# Reviewing a minibinder against a Shimazuella DUF4241 protein

The target was a DUF4241 domain-containing protein from Shimazuella, possibly one domain of the full protein.

Target sequence: MSRFSLQTDKNVDIMEKEWQKLGTILLPTGRIVACDPYIYPLGEEYEPFVQVVPQGRYPVYLNRITSEGKDNGQVAHAMLRFGDGRVARWELATTKGQDIRALKEDQIYGYAVDAGVGCFMDLETAKLLRFRRDEVEDDGDWMKLVYKDDRTWGEKMLNQVGYNVFCFQTGNGHGVYPTYWGYDEDDKPVCLITEFIKS

The binder was a 76-residue miniprotein.

Starting sequence: MRKRFIIVIMRDPRLGRFFSVAEIDEDDSEDELVAKVRAVVLEEIERYDAERLSVILVYRKGGKYKRISATFTRPR

The target's site included an acidic stretch (E44, E45, E47) near I39 and L42, a region running from G97 to Y109, and the strand residues Y111 to V113, G175 and V176, flanked by D114 and H174. The binder faced it with a sheet and a helix.

All structures and effects on binding came from a model's predictions, and none was measured. Each step changed the template, meaning the best design so far, and was judged against it. Changed residues are always the binder's, and the partners they touch are the target's.

## Step 1: I7M, I9E, L15A and F19L

On the first strand, I7 lay against the target's I39, A112 and D114, while I9 had no regular partner. On the second, L15 touched A102 and bonded through its backbone to Y109, and F19 rested among Y46, G110 to A112 and V176.

The predicted verdict was strongly destabilizing for binding, and the variant was dropped. It could not be placed reliably. Shrinking L15 and F19 together may have removed too much nonpolar surface.

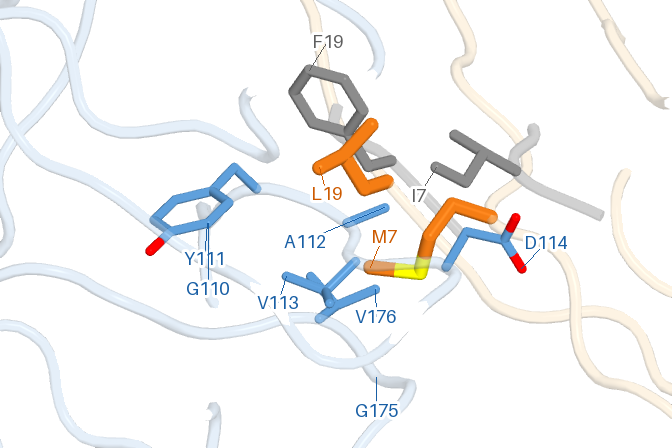
I7M and F19L overlaid on the earlier pose near target A112, D114 and V176, with old side chains gray, new ones orange and target residues blue. Only one of the repeated predictions is pictured each time, with dashes for its possible hydrogen bonds; the text goes by what most predictions agree on, which may be fewer bonds.

## Step 2: F5T, L15I, Y65M and R67H

F5 touched the target's H174, and L15 met A102 and Y109. On the fourth strand, Y65 covered Y38, I39 and L42 and hydrogen-bonded to D114, while R67 paired with E44.

The model expected binding to fall sharply, so the template stayed. No dependable pose emerged. Giving up two aromatic rings and a reliably positive side chain was a plausible cause.

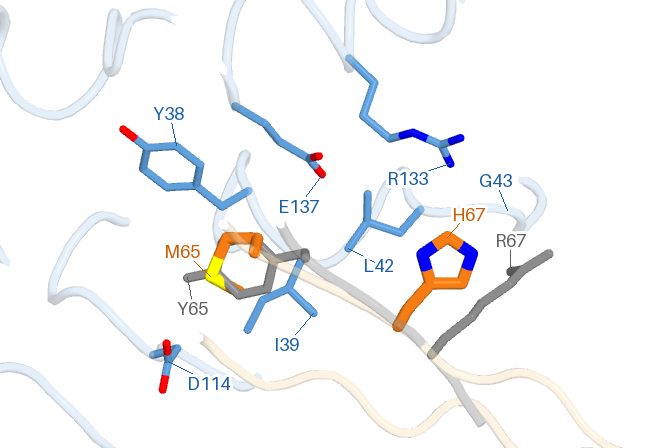
Y65M and R67H beside target Y38, I39, L42 and D114.

## Step 3: F5W, I7L, V21L and R47N

F5 touched H174, I7 reached I39, A112 and D114, and V21 met G175. The helix residue R47 hydrogen-bonded to the target's D106 and Q107.

Grafting these onto the template loosened its predicted grip, and none was kept. W5 added a hydrogen bond to H174, L21 spread across H174 to V176, and the binder's R67 paired with E45. However, L7 lost D114, and N47 exchanged the old bonds for a backbone bond to K104. Those losses may have outweighed the gains.

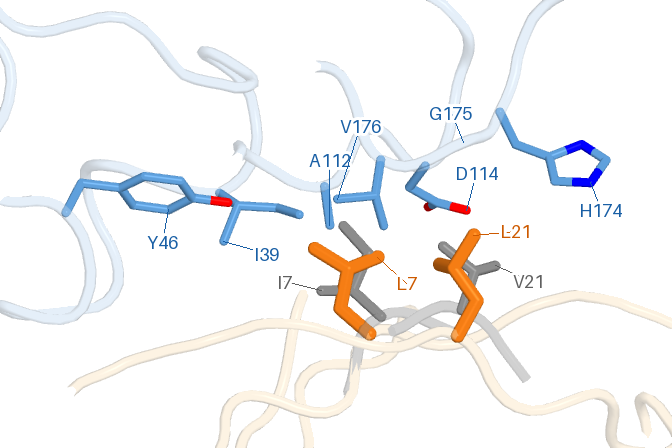
I7L and V21L near target I39, A112, D114 and H174 to V176.

## Step 4: L15R and G16S

L15 sat against the target's A102 and bonded to Y109, while G16 only grazed G97.

With this pair, predicted binding weakened greatly, and the template stood. The complex was too uncertain to interpret. Arginine may have suited the small nonpolar A102 poorly, or serine may have disturbed a backbone shape that glycine allowed.

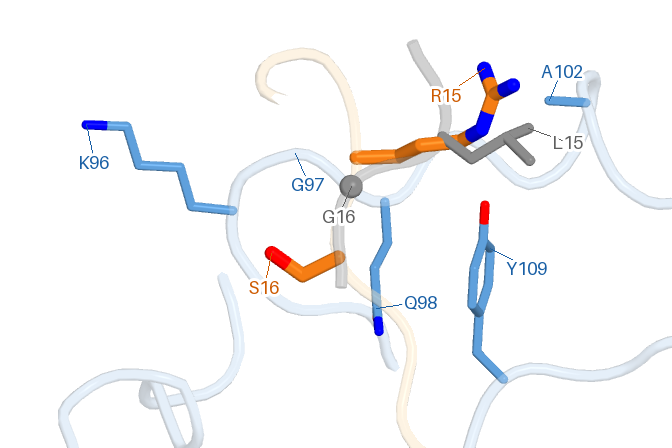
L15R and G16S near target G97, Q98, A102 and Y109.

## Step 5: L15F and Y48F

L15 again started beside A102 and Y109, and the helix residue Y48 leaned on the target's L103 and Q107.

The model's output indicated impaired binding, so both were discarded. There was no trustworthy pose to explain why. Position 15 may have needed leucine's shape as well as its hydrophobicity, though the lost hydroxyl at 48 could also have mattered.

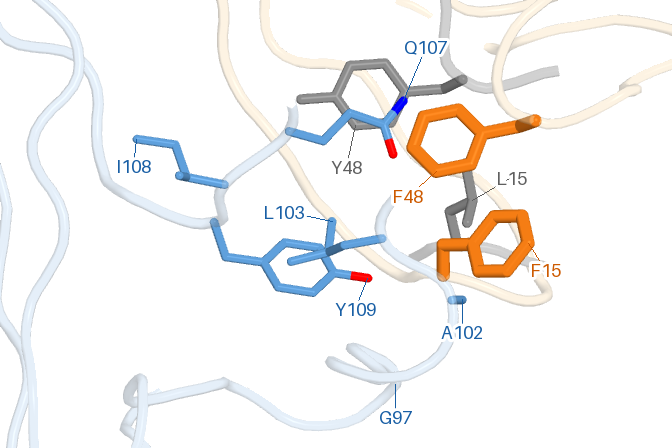
L15F and Y48F near target A102, L103, Q107 and Y109.

## Step 6: F5R, R17K, F18L and R67K

F5 touched H174 and F18 touched Y109. R17 lay along E45 and E47, with hydrogen bonds to E45 and Q98, and R67 formed a salt bridge with E44.

The computed verdict was stabilizing for binding, and all four entered the template. R5 kept H174 and added a salt bridge and hydrogen bond with D114. K17 bonded to the backbones of E44 and E45 while retaining Q98, and L18 still touched Y109. K67 paired with E45 and bonded to the L42 backbone. A better match to the target's negative charge seemed likely, although no single change could be credited.

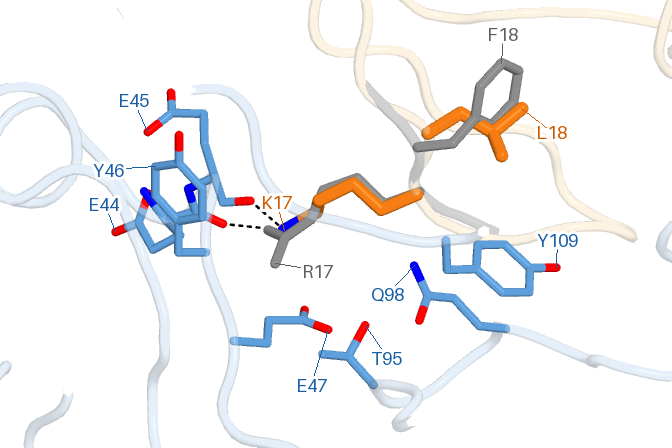
R17K and F18L near target E44, E45, E47, Q98 and Y109.

## Step 7: F19I and R47Q

F19 nestled among the target's Y46, Y111, A112 and V176, while R47 bonded to D106 and Q107.

Binding was expected to drop steeply, and neither change survived. The model found no convincing placement. Branched isoleucine may have failed to reproduce the ring's broad contact, with the effect of glutamine unresolved.

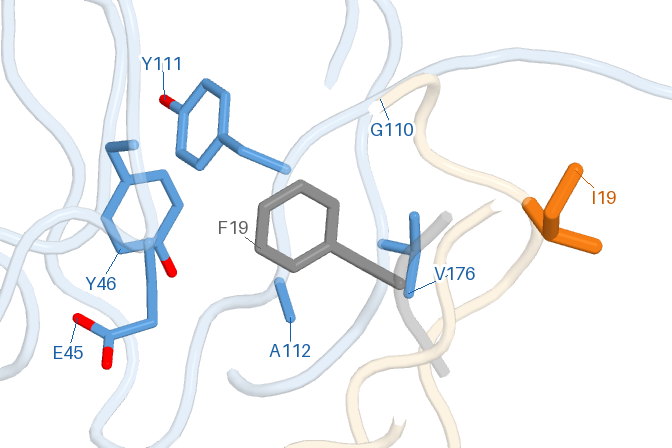
F19I overlaid on the earlier pose near target Y46, Y111, A112 and V176.

## Step 8: L18K and F19L

L18 rested on the target's Y109, and F19 on Y46, Y111, A112 and V176.

Adding these greatly loosened the modelled grip, so the template was retained. The pose was unreliable. Putting a charge at 18 and removing the ring at 19 probably eroded the second strand's nonpolar contact.

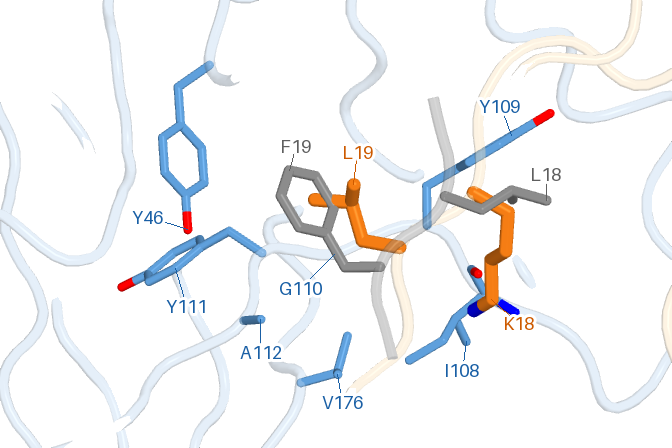
F19L and L18K overlaid on the earlier pose near target Y109, Y111, A112 and V176.

## Step 9: R5E, I7V, K17L and K67R

R5 paired with the target's D114 and touched H174, and I7 met I39, A112 and D114. K17 bonded to E44, E45 and Q98, and K67 to L42 and E45.

With these changes, computed binding became much weaker, and they were set aside. No clear binding mode remained. Charge offered a likely reason, since E5 would face an aspartate and L17 would bring a nonpolar side chain to the glutamates.

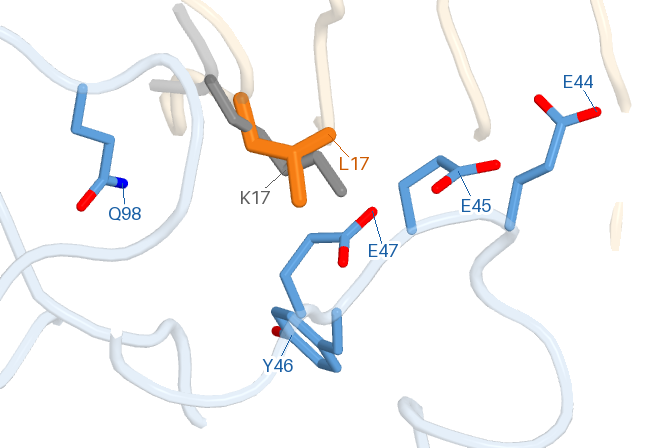
K17L beside target E44, E45, E47 and Q98.

## Step 10: R47S and V58I

R47 bonded to the target's D106 backbone and to Q107. On the third strand, V58 touched I39.

The model reported improved binding, and both changes were carried forward. S47 made backbone bonds with K104 and Q107 and a further hydrogen bond to Q107, while I58 reached L42 as well as I39. The binder's I9 lost E45, and its Y48 lost L103. A compact polar residue may have seated the helix better, or isoleucine's extra carbon may have helped cover the nonpolar patch.

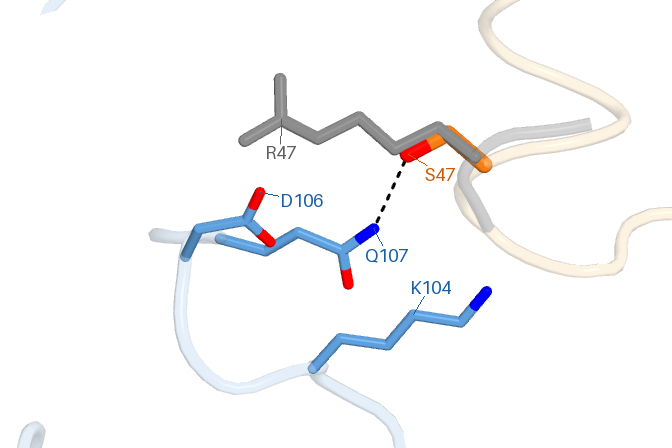
R47S near target K104, D106 and Q107.

## Step 11: R5H and R11W

R5 engaged the target's D114 and H174, while R11, on the same strand, only brushed E47.

The predicted verdict was roughly neutral for binding, so the template stayed. H5 touched and hydrogen-bonded to H174 but gave up D114, and W11 found no lasting partner. The D114 salt bridge therefore appeared replaceable, which cautioned against attributing step 6 to it alone.

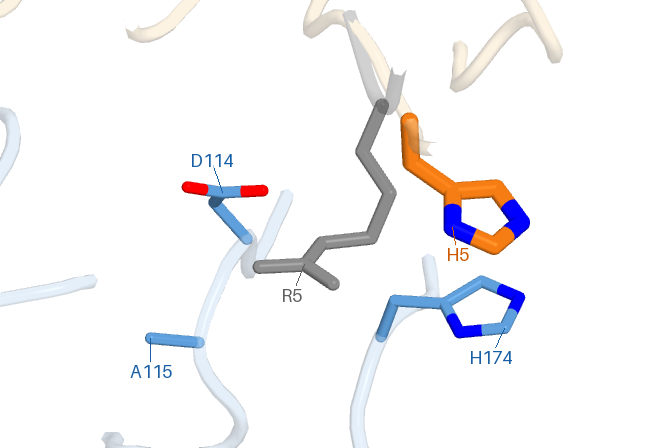
R5H near target D114, A115 and H174.

## Step 12: I7L, K17N, F19L and V21I

I7 touched A112 and D114, and K17 lay against E45 with a backbone bond to Q98. F19 covered G110 to A112 and V176, and V21 met G175.

The model expected binding to fall a long way, and the set was rejected. Its placement was uncertain. Losing the charge at 17 and the ring at 19 were both plausible causes, echoing earlier steps.

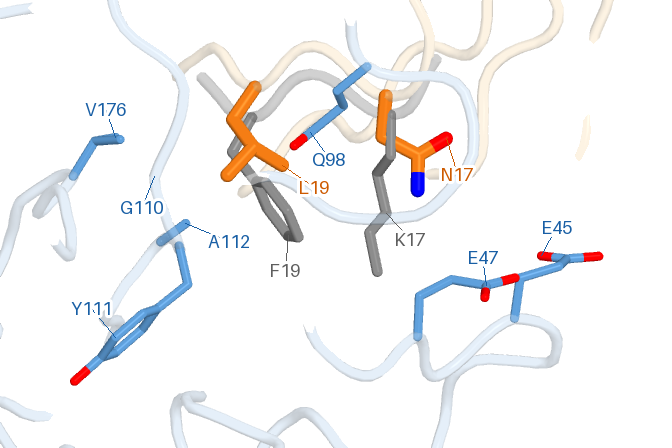
F19L and K17N near target E45, E47, Q98, Y111 and A112.

## Step 13: I9Y and K67A

I9 made only glancing contact with the target's E45, and K67 hydrogen-bonded to the L42 backbone.

Grafting these on weakened the predicted grip severely, leaving the template as it was. No credible pose resulted, and the sparse original contacts hardly explained so large a loss. Tyrosine may have crowded the interface, or the lysine's charge may have mattered near the glutamates.

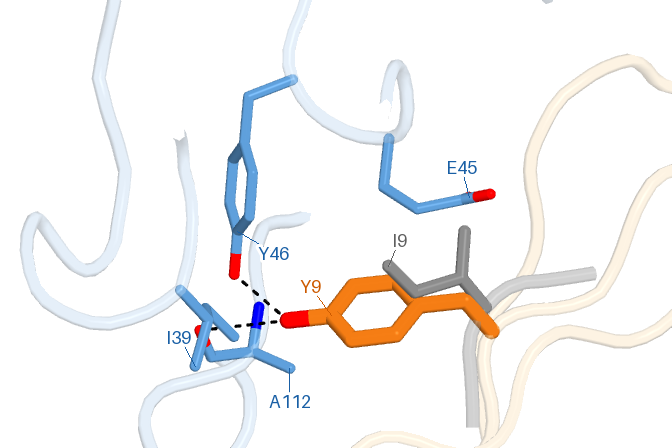
I9Y near target I39, E45, Y46 and A112.

## Step 14: F19W and Y48T

F19 covered the target's G110 to A112 and V176, and Y48 touched Q107.

With this pair, modelled binding weakened, and neither was adopted. W19 kept those partners, reached E45 and bonded to the G110 backbone. The binder's I9 and I56 also met E45, and its L15 met L103. But T48 only skimmed K104, and the binder's S47 lost a hydrogen bond to Q107. A loosened helix may have cost more than the larger ring supplied.

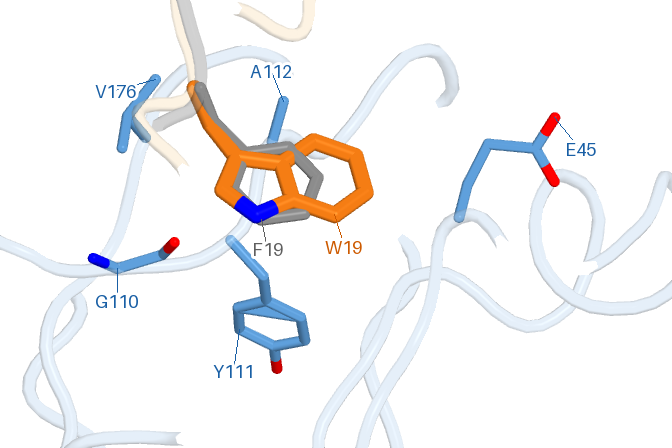
F19W near target E45, G110 to A112 and V176.

## Step 15: V21F and Y65W

V21 touched only the target's G175. Y65 covered Y38, I39 and L42 and hydrogen-bonded to D114.

The prediction was improved binding, and both joined the template. F21 spread over A112, V113 and H174 to V176. W65 kept I39 and L42 but lost Y38 and D114, while the binder's F19 released V176 and its K67 lost the L42 bond. Small alanine and glycine residues may have left room for a broad ring at 21, although tryptophan's share could not be separated.

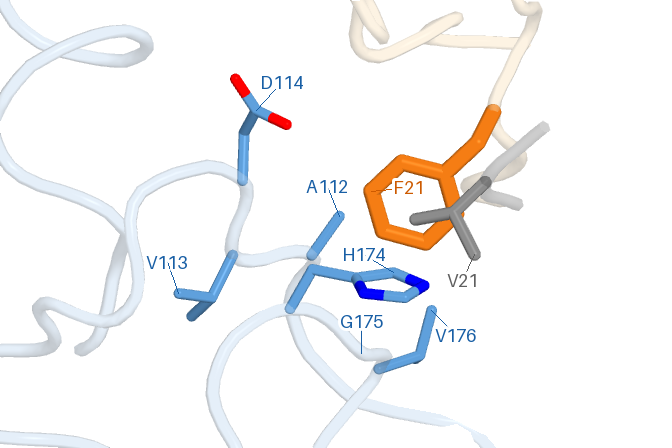
V21F near target A112, V113 and H174 to V176.

## Step 16: S20I and S47R

S20, on the second strand, had no consistent target partner, while S47 bonded to K104 and Q107.

The computed verdict was strongly destabilizing for binding, so both serines stayed. I20 also lacked a partner, and R47 exchanged the hydrogen bonds for a salt bridge with D106. Elsewhere, the binder's I9 and K17 gained E45 and its F19 traded G110 for Y46, while I7 lost D114 and R11 lost its E47 salt bridge. The long arginine may have shifted the binder, though I20 could have contributed indirectly.

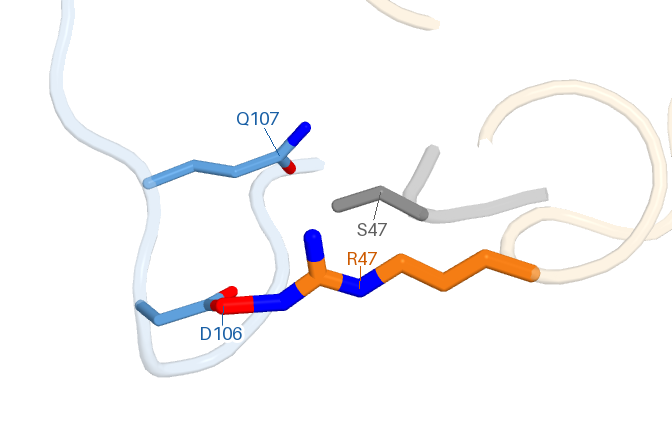
S47R near target D106 and Q107.

## Step 17: F19A and S69P

F19 lay against the target's Y40 and G110 to A112. S69, on the fourth strand, had no regular contact.

The model expected binding to fall, and the pair was dropped. A19 touched only V176, P69 found no partner, and the binder's K67 regained L42. Removing the ring probably left the target's strand poorly covered, and proline may also have strained the binder's sheet.

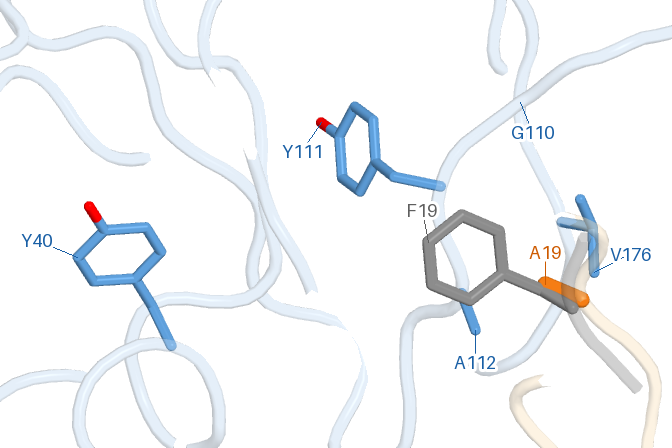
F19A near target Y40, G110 to A112 and V176.

## The resulting design and what the target wants

The best design came from step 15 and carried F5R, R17K, F18L, V21F, R47S, V58I, Y65W and R67K. Its predicted binding was far better than that of the starting design, and its interface was modelled with confidence.

Final sequence: MRKRRIIVIMRDPRLGKLFSFAEIDEDDSEDELVAKVRAVVLEEIESYDAERLSVILIYRKGGKWKKISATFTRPR

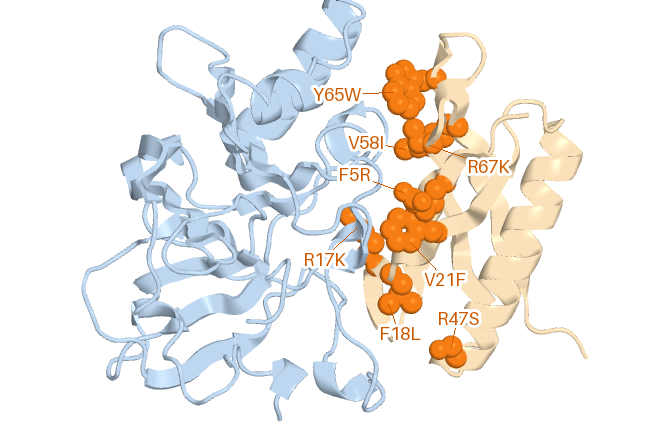
The final complex, with the target pale blue, the binder pale orange and side chains that differ from the start shown as orange spheres.

Because changes always came in groups, individual preferences remain inferences. The predictions favored a nonpolar core on the binder's sheet: F19 and F21 over the target's strands around A112 and G175, I7 against I39 and A112, and W65 over I39 and L42. L15 and L18 extended this surface toward A102 and Y109, while backbone bonds from positions 15 to 17 secured Y109, G97 and Q98.

Near the acidic stretch they favored positive side chains, with the binder's R11 and K17 both pairing with E44 and E47 in the final model. On the helix, they favored a small polar S47 and an aromatic Y48 beside the target's Q107. Position 5 appeared to accept arginine or histidine, while I58 and K67 had no steady contacts in the final model.

The predictions argued against replacing the binder's I7, L15 or F19, removing the positive charge at 17 or 67, placing an acid near the target's D114, or restoring arginine at 47. Every variant containing such a change was predicted to bind less well than its template.